# A minibinder against a Youngiibacter C-GCAxxG-C-C family protein

The starting design was an 88-residue minibinder that lay across helices of its target, a C-GCAxxG-C-C family protein from Youngiibacter, or possibly one domain of it.

Target: MSESNETNLDKMMERAEVSAKGYFREGFNCSECVFQSFLDLGLTDLPREVIALSSGFGGGIGMTRNTCGALLGAAMSVAAVKGRKDPKAKEDIKERIEELYSEGGIYSIFSSLVKEFEEKYGTVSCKEITDVYPDWHSRERKKNCQSIVGYAAALGVKYALKQI

Starting design: QEDDDDLDPEELEKAVKIVLAALIAQLEQRDDGDLDESELYELVKAIVKRKYPNISDMDFRMVLVEVLDKIDDMEDEDEDGKAADAFQ

The predicted pose of the binder on its target:
């Protein structure tokens, strides 16, 4: 257990939070803000163009207001580090499935991310988060979503670097 | 902290104050009314780049977000006050 490792993680989480909030002011959608802020940290060898995978998830997936786009961006950030780059790497199909479902496996990392986000906001639903505002373009909604984008970006870093 | 152009926390706080003061001064001199979000962003960016031409991208975003948040907070206070006064 090292104080220097925790301090470095805290600094990266803070940098991602501020960067994501900045991108929100630059016309990025909520998923793009989070994923781009993560890519900026250089923690993955994936090419920059993977940012394109995030565009459709803004507005809770294309403005259907389902799962919060910021949370989905955080999930992409975790996947950029801990995702399976070759789902066929294990030749045994049972081992491929076990990689996903086992305790400490891939799904458990993502479910922990989602649980922590849900503990903070009471829901993962874009609709539930934003229904309290007059409309999608209101300043109050944008201010609140900017904060959520920052928080999700920090969470993405935390879970991308989390060790089991 | 390793880049020669990086601002430490004290320098960042000073930069925010300097940029915010310059922004407020420019906003007070304008005759054309309110700026939309895009116009405000570009104005703040121009001020930051002029005063800190070698600023790193990360420090730029830190200063920009903080300045814009402070302006938003000032506008929220003004609108709340104006809305209350409108019924008097």
């Amino acid at each position: 257990m090292s104080e220097s490792n925790e301090t470095n993680l805290d600094k990266m989480m803070e940098r991602a939070e501020v960067s994501a909030k900045g991108y929100f002011r630059e016309g990025f959608n909520c998923s793009e803000c989070v994923f781009q802020s993560f890519l900026d940290l250089g923690l993955t060898d994936l090419p920059r163009e993977v940012i394109a995978l995030s565009s459709g998830f803004g507005g809770g997936i294309g403005m259907t207001r389902n799962t919060c786009g910021a949370l989905l961006g955080a999930a992409m950030s975790v996947a950029a580090v801990k995702g399976r780059k070759d789902p066929k790497a294990k030749e045994d199909i049972k081992e491929r499935i076990e990689e996903l479902y086992s305790e400490g496996g891939i799904y458990s990392i993502f479910s922990s991310l989602v649980k922590e986000f849900e503990e903070k906001y009471g829901t993962v639903s874009c609709k539930e988060i934003t229904d309290v505002y007059p409309d999608w373009h209101s300043r109050e909604r944008k201010k609140n979503c900017q904060s959520i984008v920052g928080y999700a970006a920090a969470l993405g870093v935390k879970y991308a670097l989390k060790q089991i | 902290q390793e880049d020669d152009d990086d601002l430490d926390p004290e320098e960042l706080e000073k930069a925010v104050k300097i940029v915010l003061a310059a922004l407020i001064a420019q906003l007070e001199q304008r005759d054309d009314g309110d700026l939309d979000e895009s116009e405000l962003y570009e104005l703040v960016k121009a001020i930051v780049k002029r005063k800190y031409p070698n600023i790193s991208d990360m420090d730029f975003r830190m200063v920009l977000v903080e300045v814009l948040d402070k302006i938003d907070d000032m506008e929220d206070e003004d609108e709340d006050g104006k809305a209350a006064d409108a019924f008097q």

The binder's helix 3 made most of the contacts. Its Met58, Arg61, Met62, Val65 and Leu68 rested along the target from Arg15 to Arg25, and an acidic stretch beginning at Asp69 paired with the target's Arg25, Arg139 and Lys143. From helix 2, Glu37 and Tyr41 reached the target's Lys142 and Glu26.

All structures and outcomes here are model predictions, untested by experiment. Each step made several swaps in the incumbent, the best binder up to that point.

## Helix 3 and its neighbours

Step 1 changed methionine 58 to glutamate, valine 65 to tyrosine and glutamate 79 to tyrosine. Versus the incumbent, this was predicted to be the weaker binder. Glu58 formed a salt bridge with the target's Arg15, but Tyr65 left Lys21 for Ser19, Gly22 and Glu26, and Tyr79 gave up the bridge to Arg139. The binder shifted, perhaps to accommodate the ring at 65, and its Glu37 lost the target's Lys142.

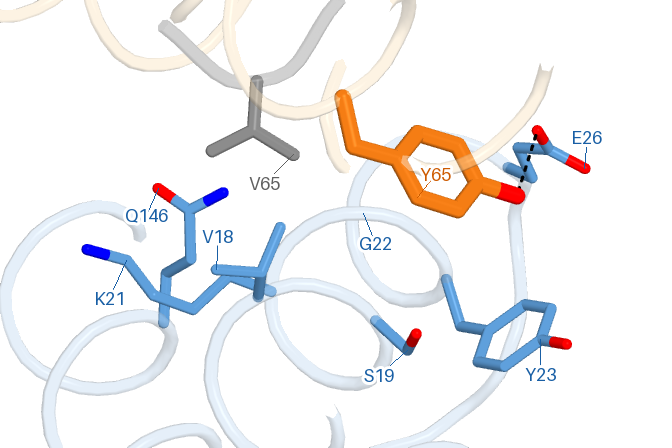
Valine 65 to tyrosine near the target's Lys21, Gly22 and Glu26, with the old side chain gray, the new one orange and target residues blue. These views use one predicted model apiece and draw its polar contacts as dashes; only those that persist from model to model count as bonds in the text.

Step 2 tried tyrosine 41 to arginine, methionine 58 to tyrosine and arginine 61 to valine. The predicted verdict was a far worse binder, which the model could not place reliably. Valine may have been too short to replace Arg61 against the target's Ser19 and Tyr23, while Arg41 would have brought positive charge near the target's Arg25.

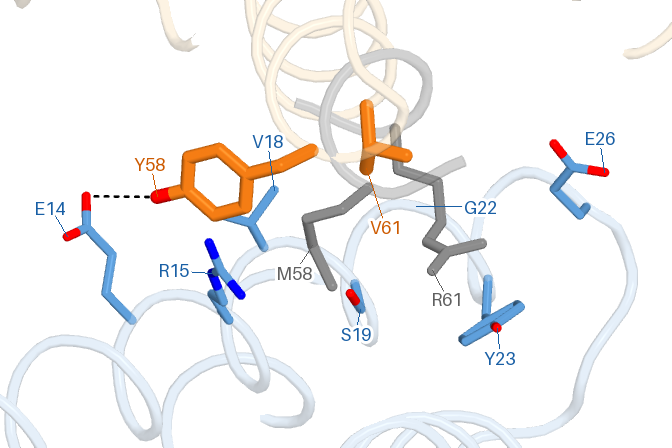
Arginine 61 to valine and methionine 58 to tyrosine, with the target's Arg15, Val18, Ser19 and Tyr23.

With methionine 58 to tyrosine, aspartate 76 to alanine and glutamate 79 to glycine in step 3, modelled binding ended up about level with the incumbent's. Tyr58 covered the target's Val18 as well as Arg15, while the other swaps removed salt bridges to Arg139 and Lys143, and the pose moved. Gains and losses may have cancelled.

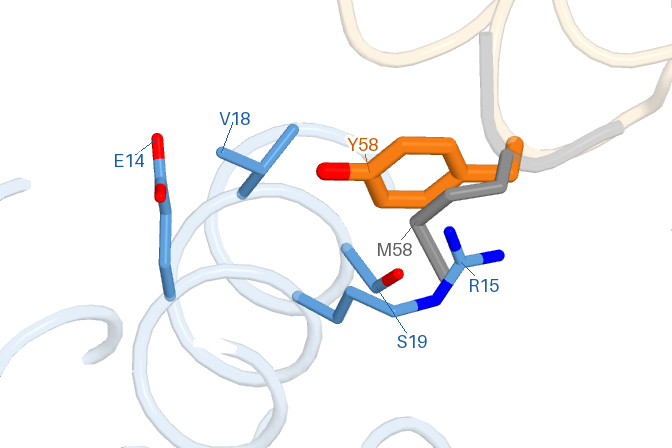
Methionine 58 to tyrosine beside the target's Arg15 and Val18.

Step 4 paired glutamate 37 to aspartate with methionine 58 to tyrosine. This variant was computed to bind more strongly and became the incumbent. The shorter Asp37 kept the bridge to the target's Lys142, and Tyr58 again spanned Arg15 and Val18; a flat ring suits both an arginine and a small hydrophobic group. The backbone of the binder's Asp72 gained a hydrogen bond to Arg139, although Tyr41 lost its bond to Glu26. Neither swap was tested alone.

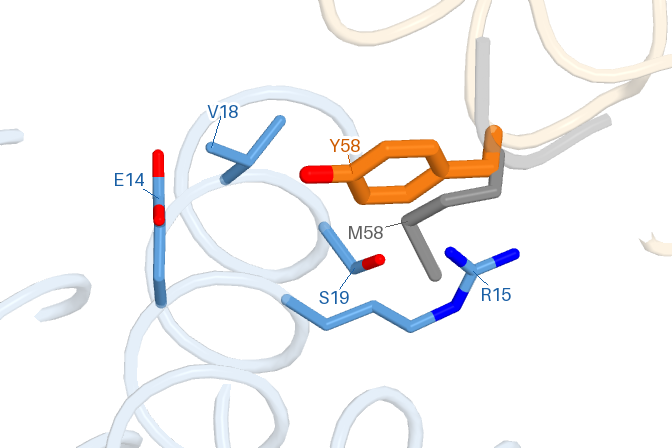
Methionine 58 to tyrosine, with the target's Glu14, Arg15, Val18 and Ser19.

## The interface edges and the tail

Step 5, tyrosine 41 to phenylalanine with phenylalanine 87 to leucine, came out as a probably neutral change in the model. Phe41 leaned on the target's Glu26 just as tyrosine had, suggesting that the hydroxyl mattered little in this design. Position 87 had no lasting contact either way, and the incumbent stayed.

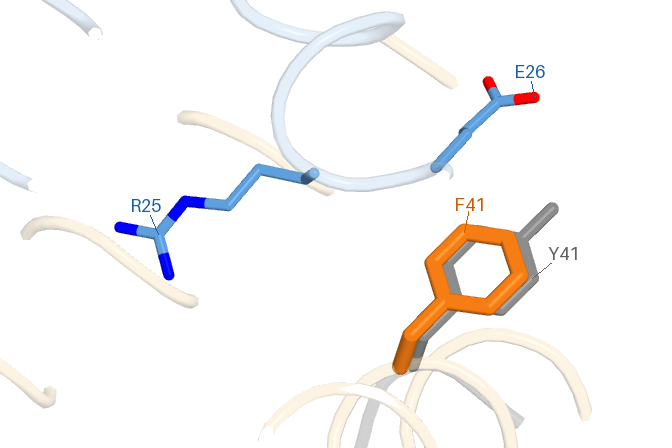
Tyrosine 41 to phenylalanine next to the target's Arg25 and Glu26.

Swapping tyrosine 58 to glutamate, methionine 62 to phenylalanine and alanine 84 to aspartate in step 6 left a weaker predicted binder. Glu58 bridged to the target's Arg15 but no longer covered Val18, which Phe62 touched as methionine had. Asp84 found no partner. An exposed salt bridge may have been poor payment for the ring's packing.

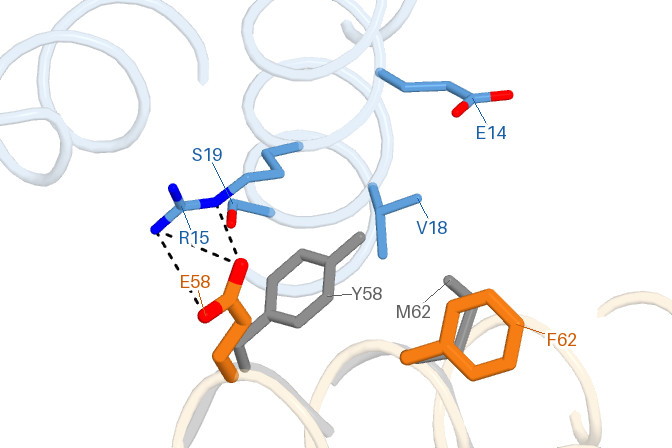
Tyrosine 58 to glutamate and methionine 62 to phenylalanine, near the target's Arg15 and Val18.

Step 7 changed alanine 83 to glutamine and phenylalanine 87 to tryptophan. Against the incumbent, it was expected to bind more weakly. Ala83 had only grazed the target's Arg139 and neither new side chain engaged the target, so the contacts offered little explanation.

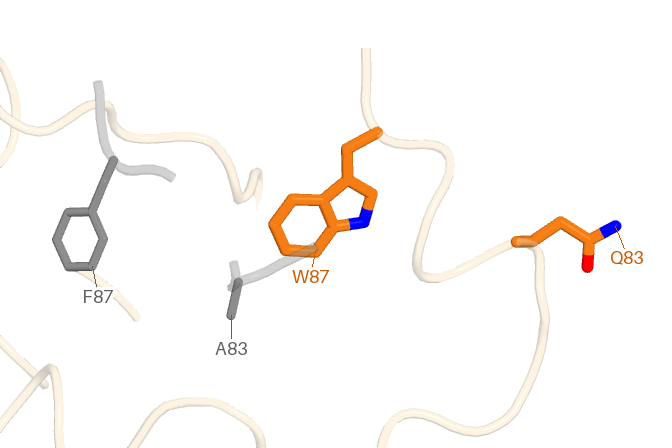
Phenylalanine 87 to tryptophan and alanine 83 to glutamine, with the old binder laid onto the new pose and no target residue close enough to draw.

## The middle of helix 3

Step 8 combined arginine 61 to alanine, leucine 64 to histidine and phenylalanine 87 to tyrosine. The forecast was a far worse binder, with no trustworthy placement on the target. Arg61 had covered the target's Ser19, Gly22 and Tyr23, whereas Leu64 had been peripheral and Phe87 uninvolved. Since glycine has no side chain, it leaves space for a partner to fill, and a small residue at 61 plausibly failed to do so, as in step 2.

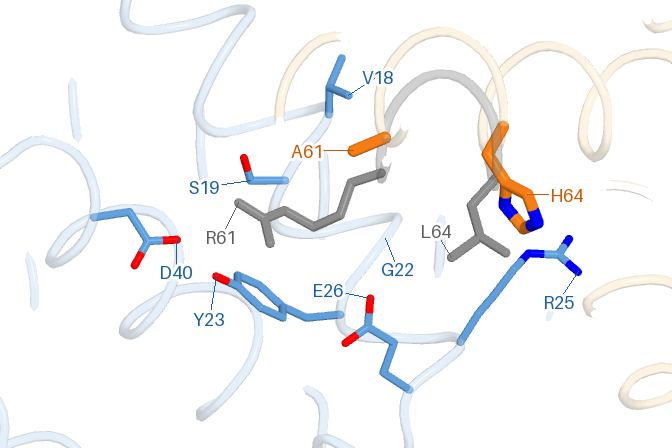
Arginine 61 to alanine and leucine 64 to histidine, with the target's Ser19, Gly22, Tyr23 and Arg25.

After arginine 61 to tyrosine, valine 65 to aspartate and glutamate 75 to serine, step 9 ended up with weaker predicted binding. Tyr61 covered the target's Gly22 and Tyr23 and hydrogen-bonded to Glu26, and Asp65 paired with Lys21. However, Ser75 let go of Arg139, and the binder's Asp69 and Asp72 both lost Arg25. These losses probably outweighed the new contacts.

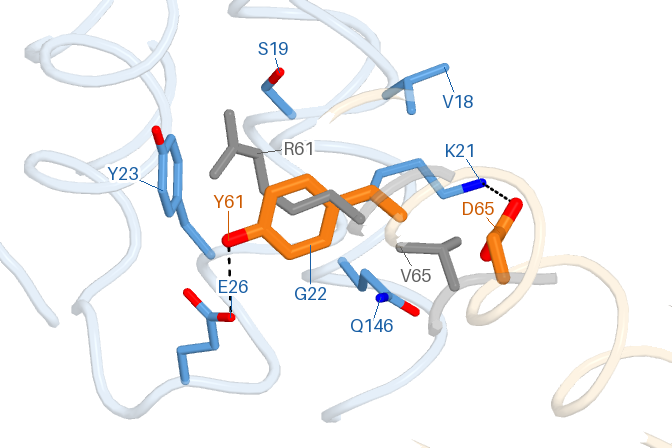
Arginine 61 to tyrosine and valine 65 to aspartate, near the target's Lys21, Gly22, Tyr23 and Glu26.

Step 10 changed lysine 51, arginine 61 and methionine 62 each to histidine. Versus the incumbent, this was modelled as the stronger binder, and all three swaps were kept. His61 preserved the packing on the target's Ser19, Gly22 and Tyr23 and added a hydrogen bond to Glu26. His62 only brushed Val18, and His51 stayed clear of the target. A compact polar ring at 61 was the likeliest contributor, though it was never isolated.

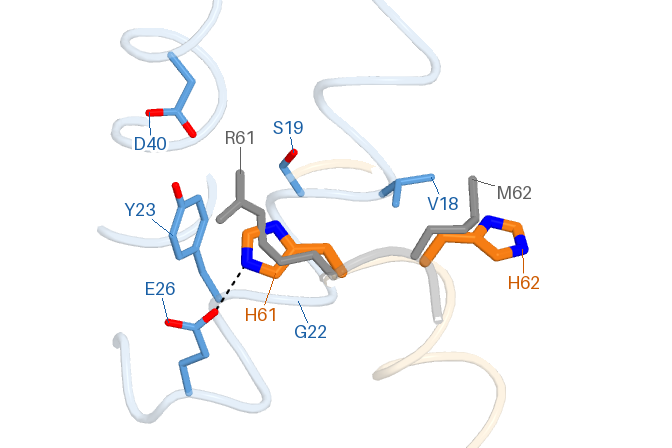
Arginine 61 and methionine 62 to histidine, with the target's Val18, Ser19, Gly22, Tyr23 and Glu26.

Step 11 brought aspartate 69 to arginine, aspartate 72 to glutamate and glutamate 75 to arginine. The model judged it a far worse binder and settled on no dependable pose. The original acids had paired with the target's Arg25 and Arg139, so the new arginines likely turned attraction into repulsion.

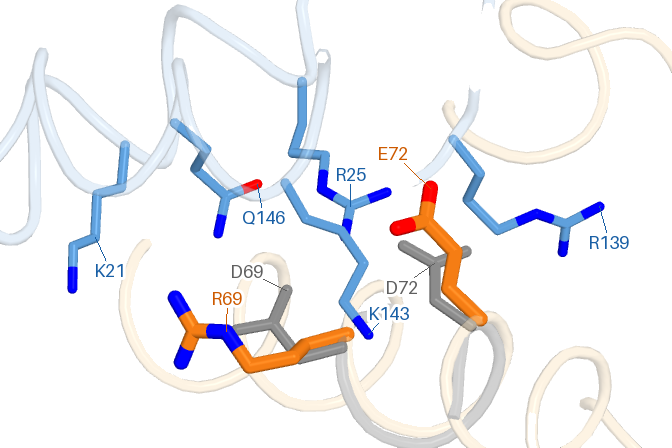
Aspartate 72 to glutamate and aspartate 69 to arginine, laid onto the earlier design's pose near the target's Arg25, Arg139 and Gln146.

With valine 65 to tyrosine, leucine 68 to aspartate and aspartate 76 to glutamate, step 12 produced a binder expected to be weaker. Tyr65 stayed on the target's Lys21 and Asp68 bridged to Arg25, but the binder shifted and its Asp69 lost Arg25 and Gln146. Glu76 dropped the bridges to Arg139 and Lys143. The new salt bridge seemed merely to replace an old one, at the cost of leucine's packing.

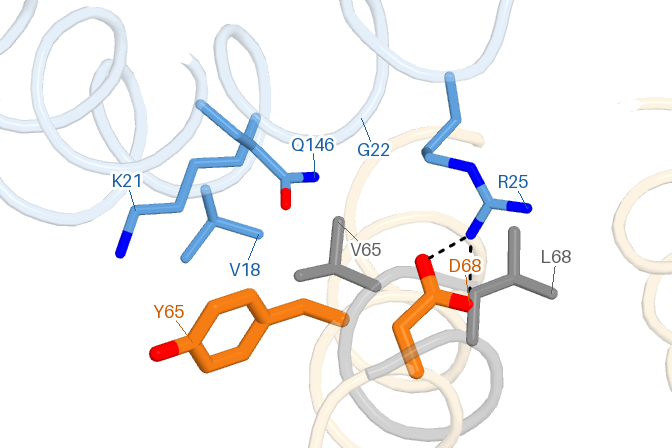
Valine 65 to tyrosine and leucine 68 to aspartate, beside the target's Lys21, Arg25 and Gln146.

## The loops and the contacts around Arg25

Step 13 changed leucine 35 to proline, glutamate 42 to asparagine and serine 56 to threonine. Compared with the incumbent, it was predicted to bind more strongly, and it took over. None of these positions held a lasting contact, yet the binder's Asp3 and Asp6 now formed salt bridges with the target's Arg15. Proline can stiffen a loop, but how these swaps brought the N-terminus into play was unclear.

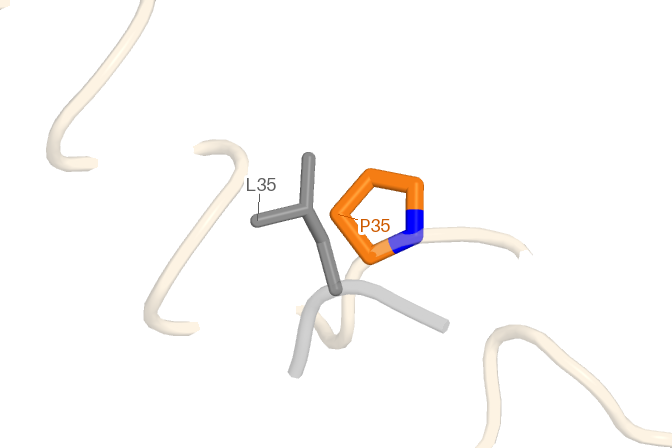
Leucine 35 to proline, with no target residue near enough to draw.

Step 14 changed tyrosine 58, aspartate 72 and glutamine 88 each to phenylalanine. The computed result was a worse binder. Phe58 kept the packing on the target's Arg15 and Val18, and Phe88 found no partner. Phe72 touched Arg139 but could not keep the salt bridge to Arg25, a plausible cause of the drop, and the pose shifted.

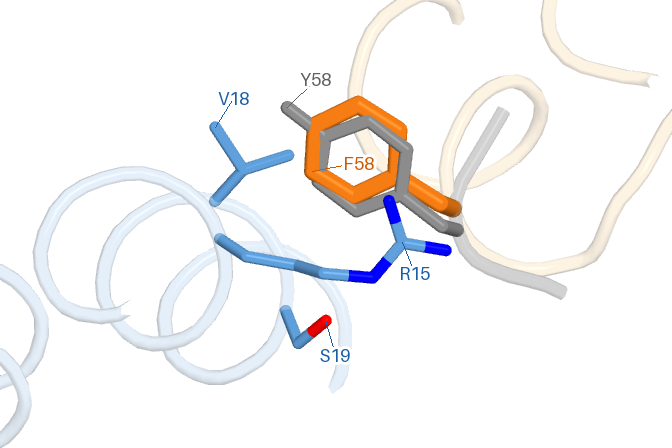
Tyrosine 58 to phenylalanine against the target's Arg15, Val18 and Ser19.

Swapping tyrosine 41 to lysine and aspartate 69 to arginine in step 15 gave far weaker predicted binding and no reliable pose. Tyr41 had held the target's Glu26, and Asp69 its Arg25 and Gln146. As in step 11, a positive charge facing Arg25 was a likely culprit, though losing the ring at 41 may have contributed.

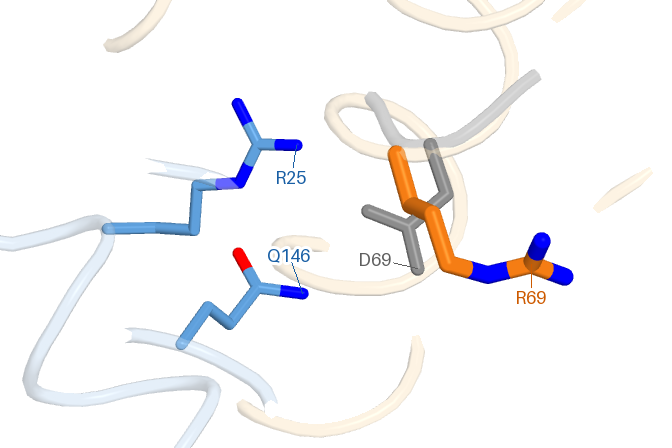
Aspartate 69 to arginine, laid onto the earlier design's pose beside the target's Arg25 and Gln146.

Step 16 tried aspartate 6 to tyrosine and leucine 68 to glutamine. Versus the incumbent, this was modelled as by far the weaker binder. Tyr6 traded a salt bridge with the target's Arg15 for packing, while Gln68 still lay against Arg25 and added a hydrogen bond. The lost charge and the more polar residue at 68 may both have hurt, but the contacts did not account for so large a drop.

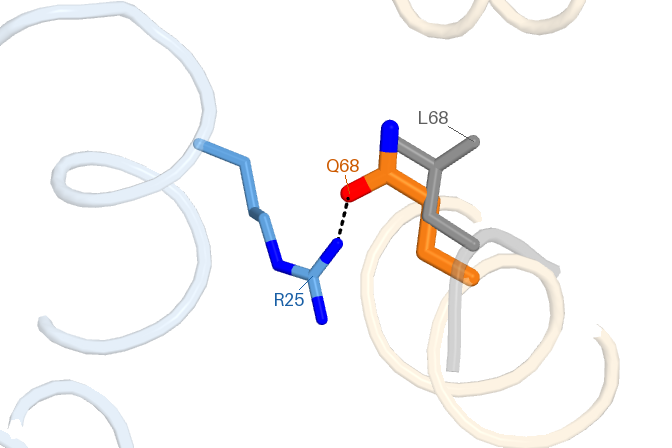
Leucine 68 to glutamine beside the target's Arg25.

Step 17 combined glutamate 2 to lysine, aspartate 69 to threonine and glutamate 79 to histidine. The prediction was a worse binder. Thr69 made only glancing contact with the target's Arg25 and Gln146, and the binder's Asp3, next to the new lysine, lost Arg15. His79 removed a like-charge encounter with the target's Glu140, which apparently did not compensate.

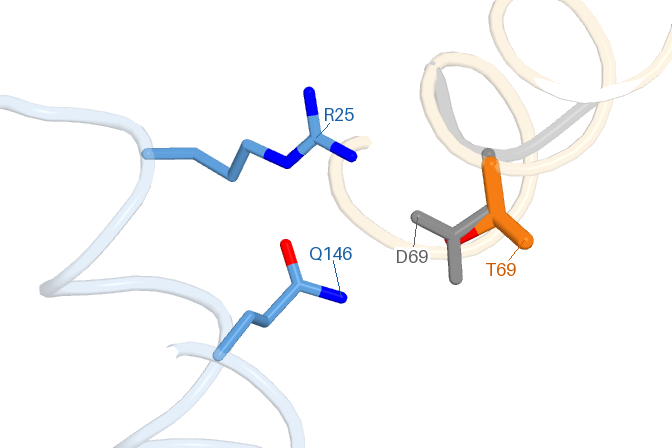
Aspartate 69 to threonine near the target's Arg25 and Gln146.

## What this target wants from a binder

The best design came from step 13 and carried the swaps of steps 4, 10 and 13. It was predicted to bind far better than the starting design, with a confidently modelled interface.

Final design: QEDDDDLDPEELEKAVKIVLAALIAQLEQRDDGDPDDSELYNLVKAIVKRHYPNITDYDFHHVLVEVLDKIDDMEDEDEDGKAADAFQ

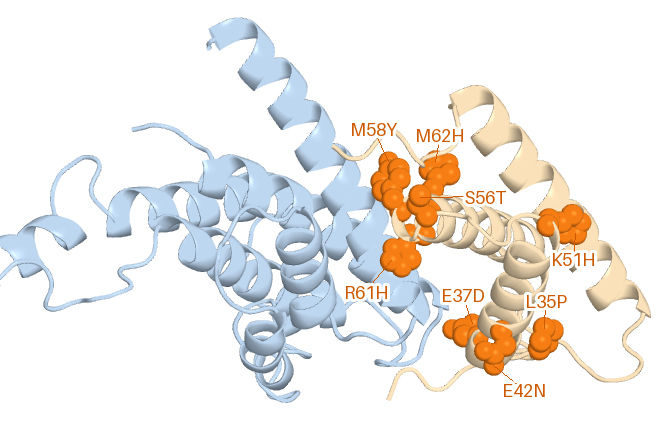
The whole final complex, with the target pale blue, the binder pale orange and side chains that differ from the start shown as orange spheres.

Because swaps came in groups, the preferences at single positions remain inferences. The predictions favored acids facing this largely positive surface: the binder's Asp69 and Asp72 at the target's Arg25, Asp73 at Lys143, Asp37 at Lys142, and Asp3 and Asp6 at Arg15. They also favored rings, with Tyr58 over the target's Arg15 and Val18, His61 over Ser19, Gly22 and Tyr23, and tyrosine or phenylalanine at 41 against Glu26. Val65 and Leu68 supplied aliphatic packing on the target's Lys21 and Arg25.

The predictions argued against positive charge at binder positions 41 and 69, small side chains at 61, tyrosine at 65, and removing the acids that held the target's Arg25. Designs that traded packing at 58, 65 or 68 for a new salt bridge also fared worse in the model, so on this target an added charge pair was not enough to make a better design.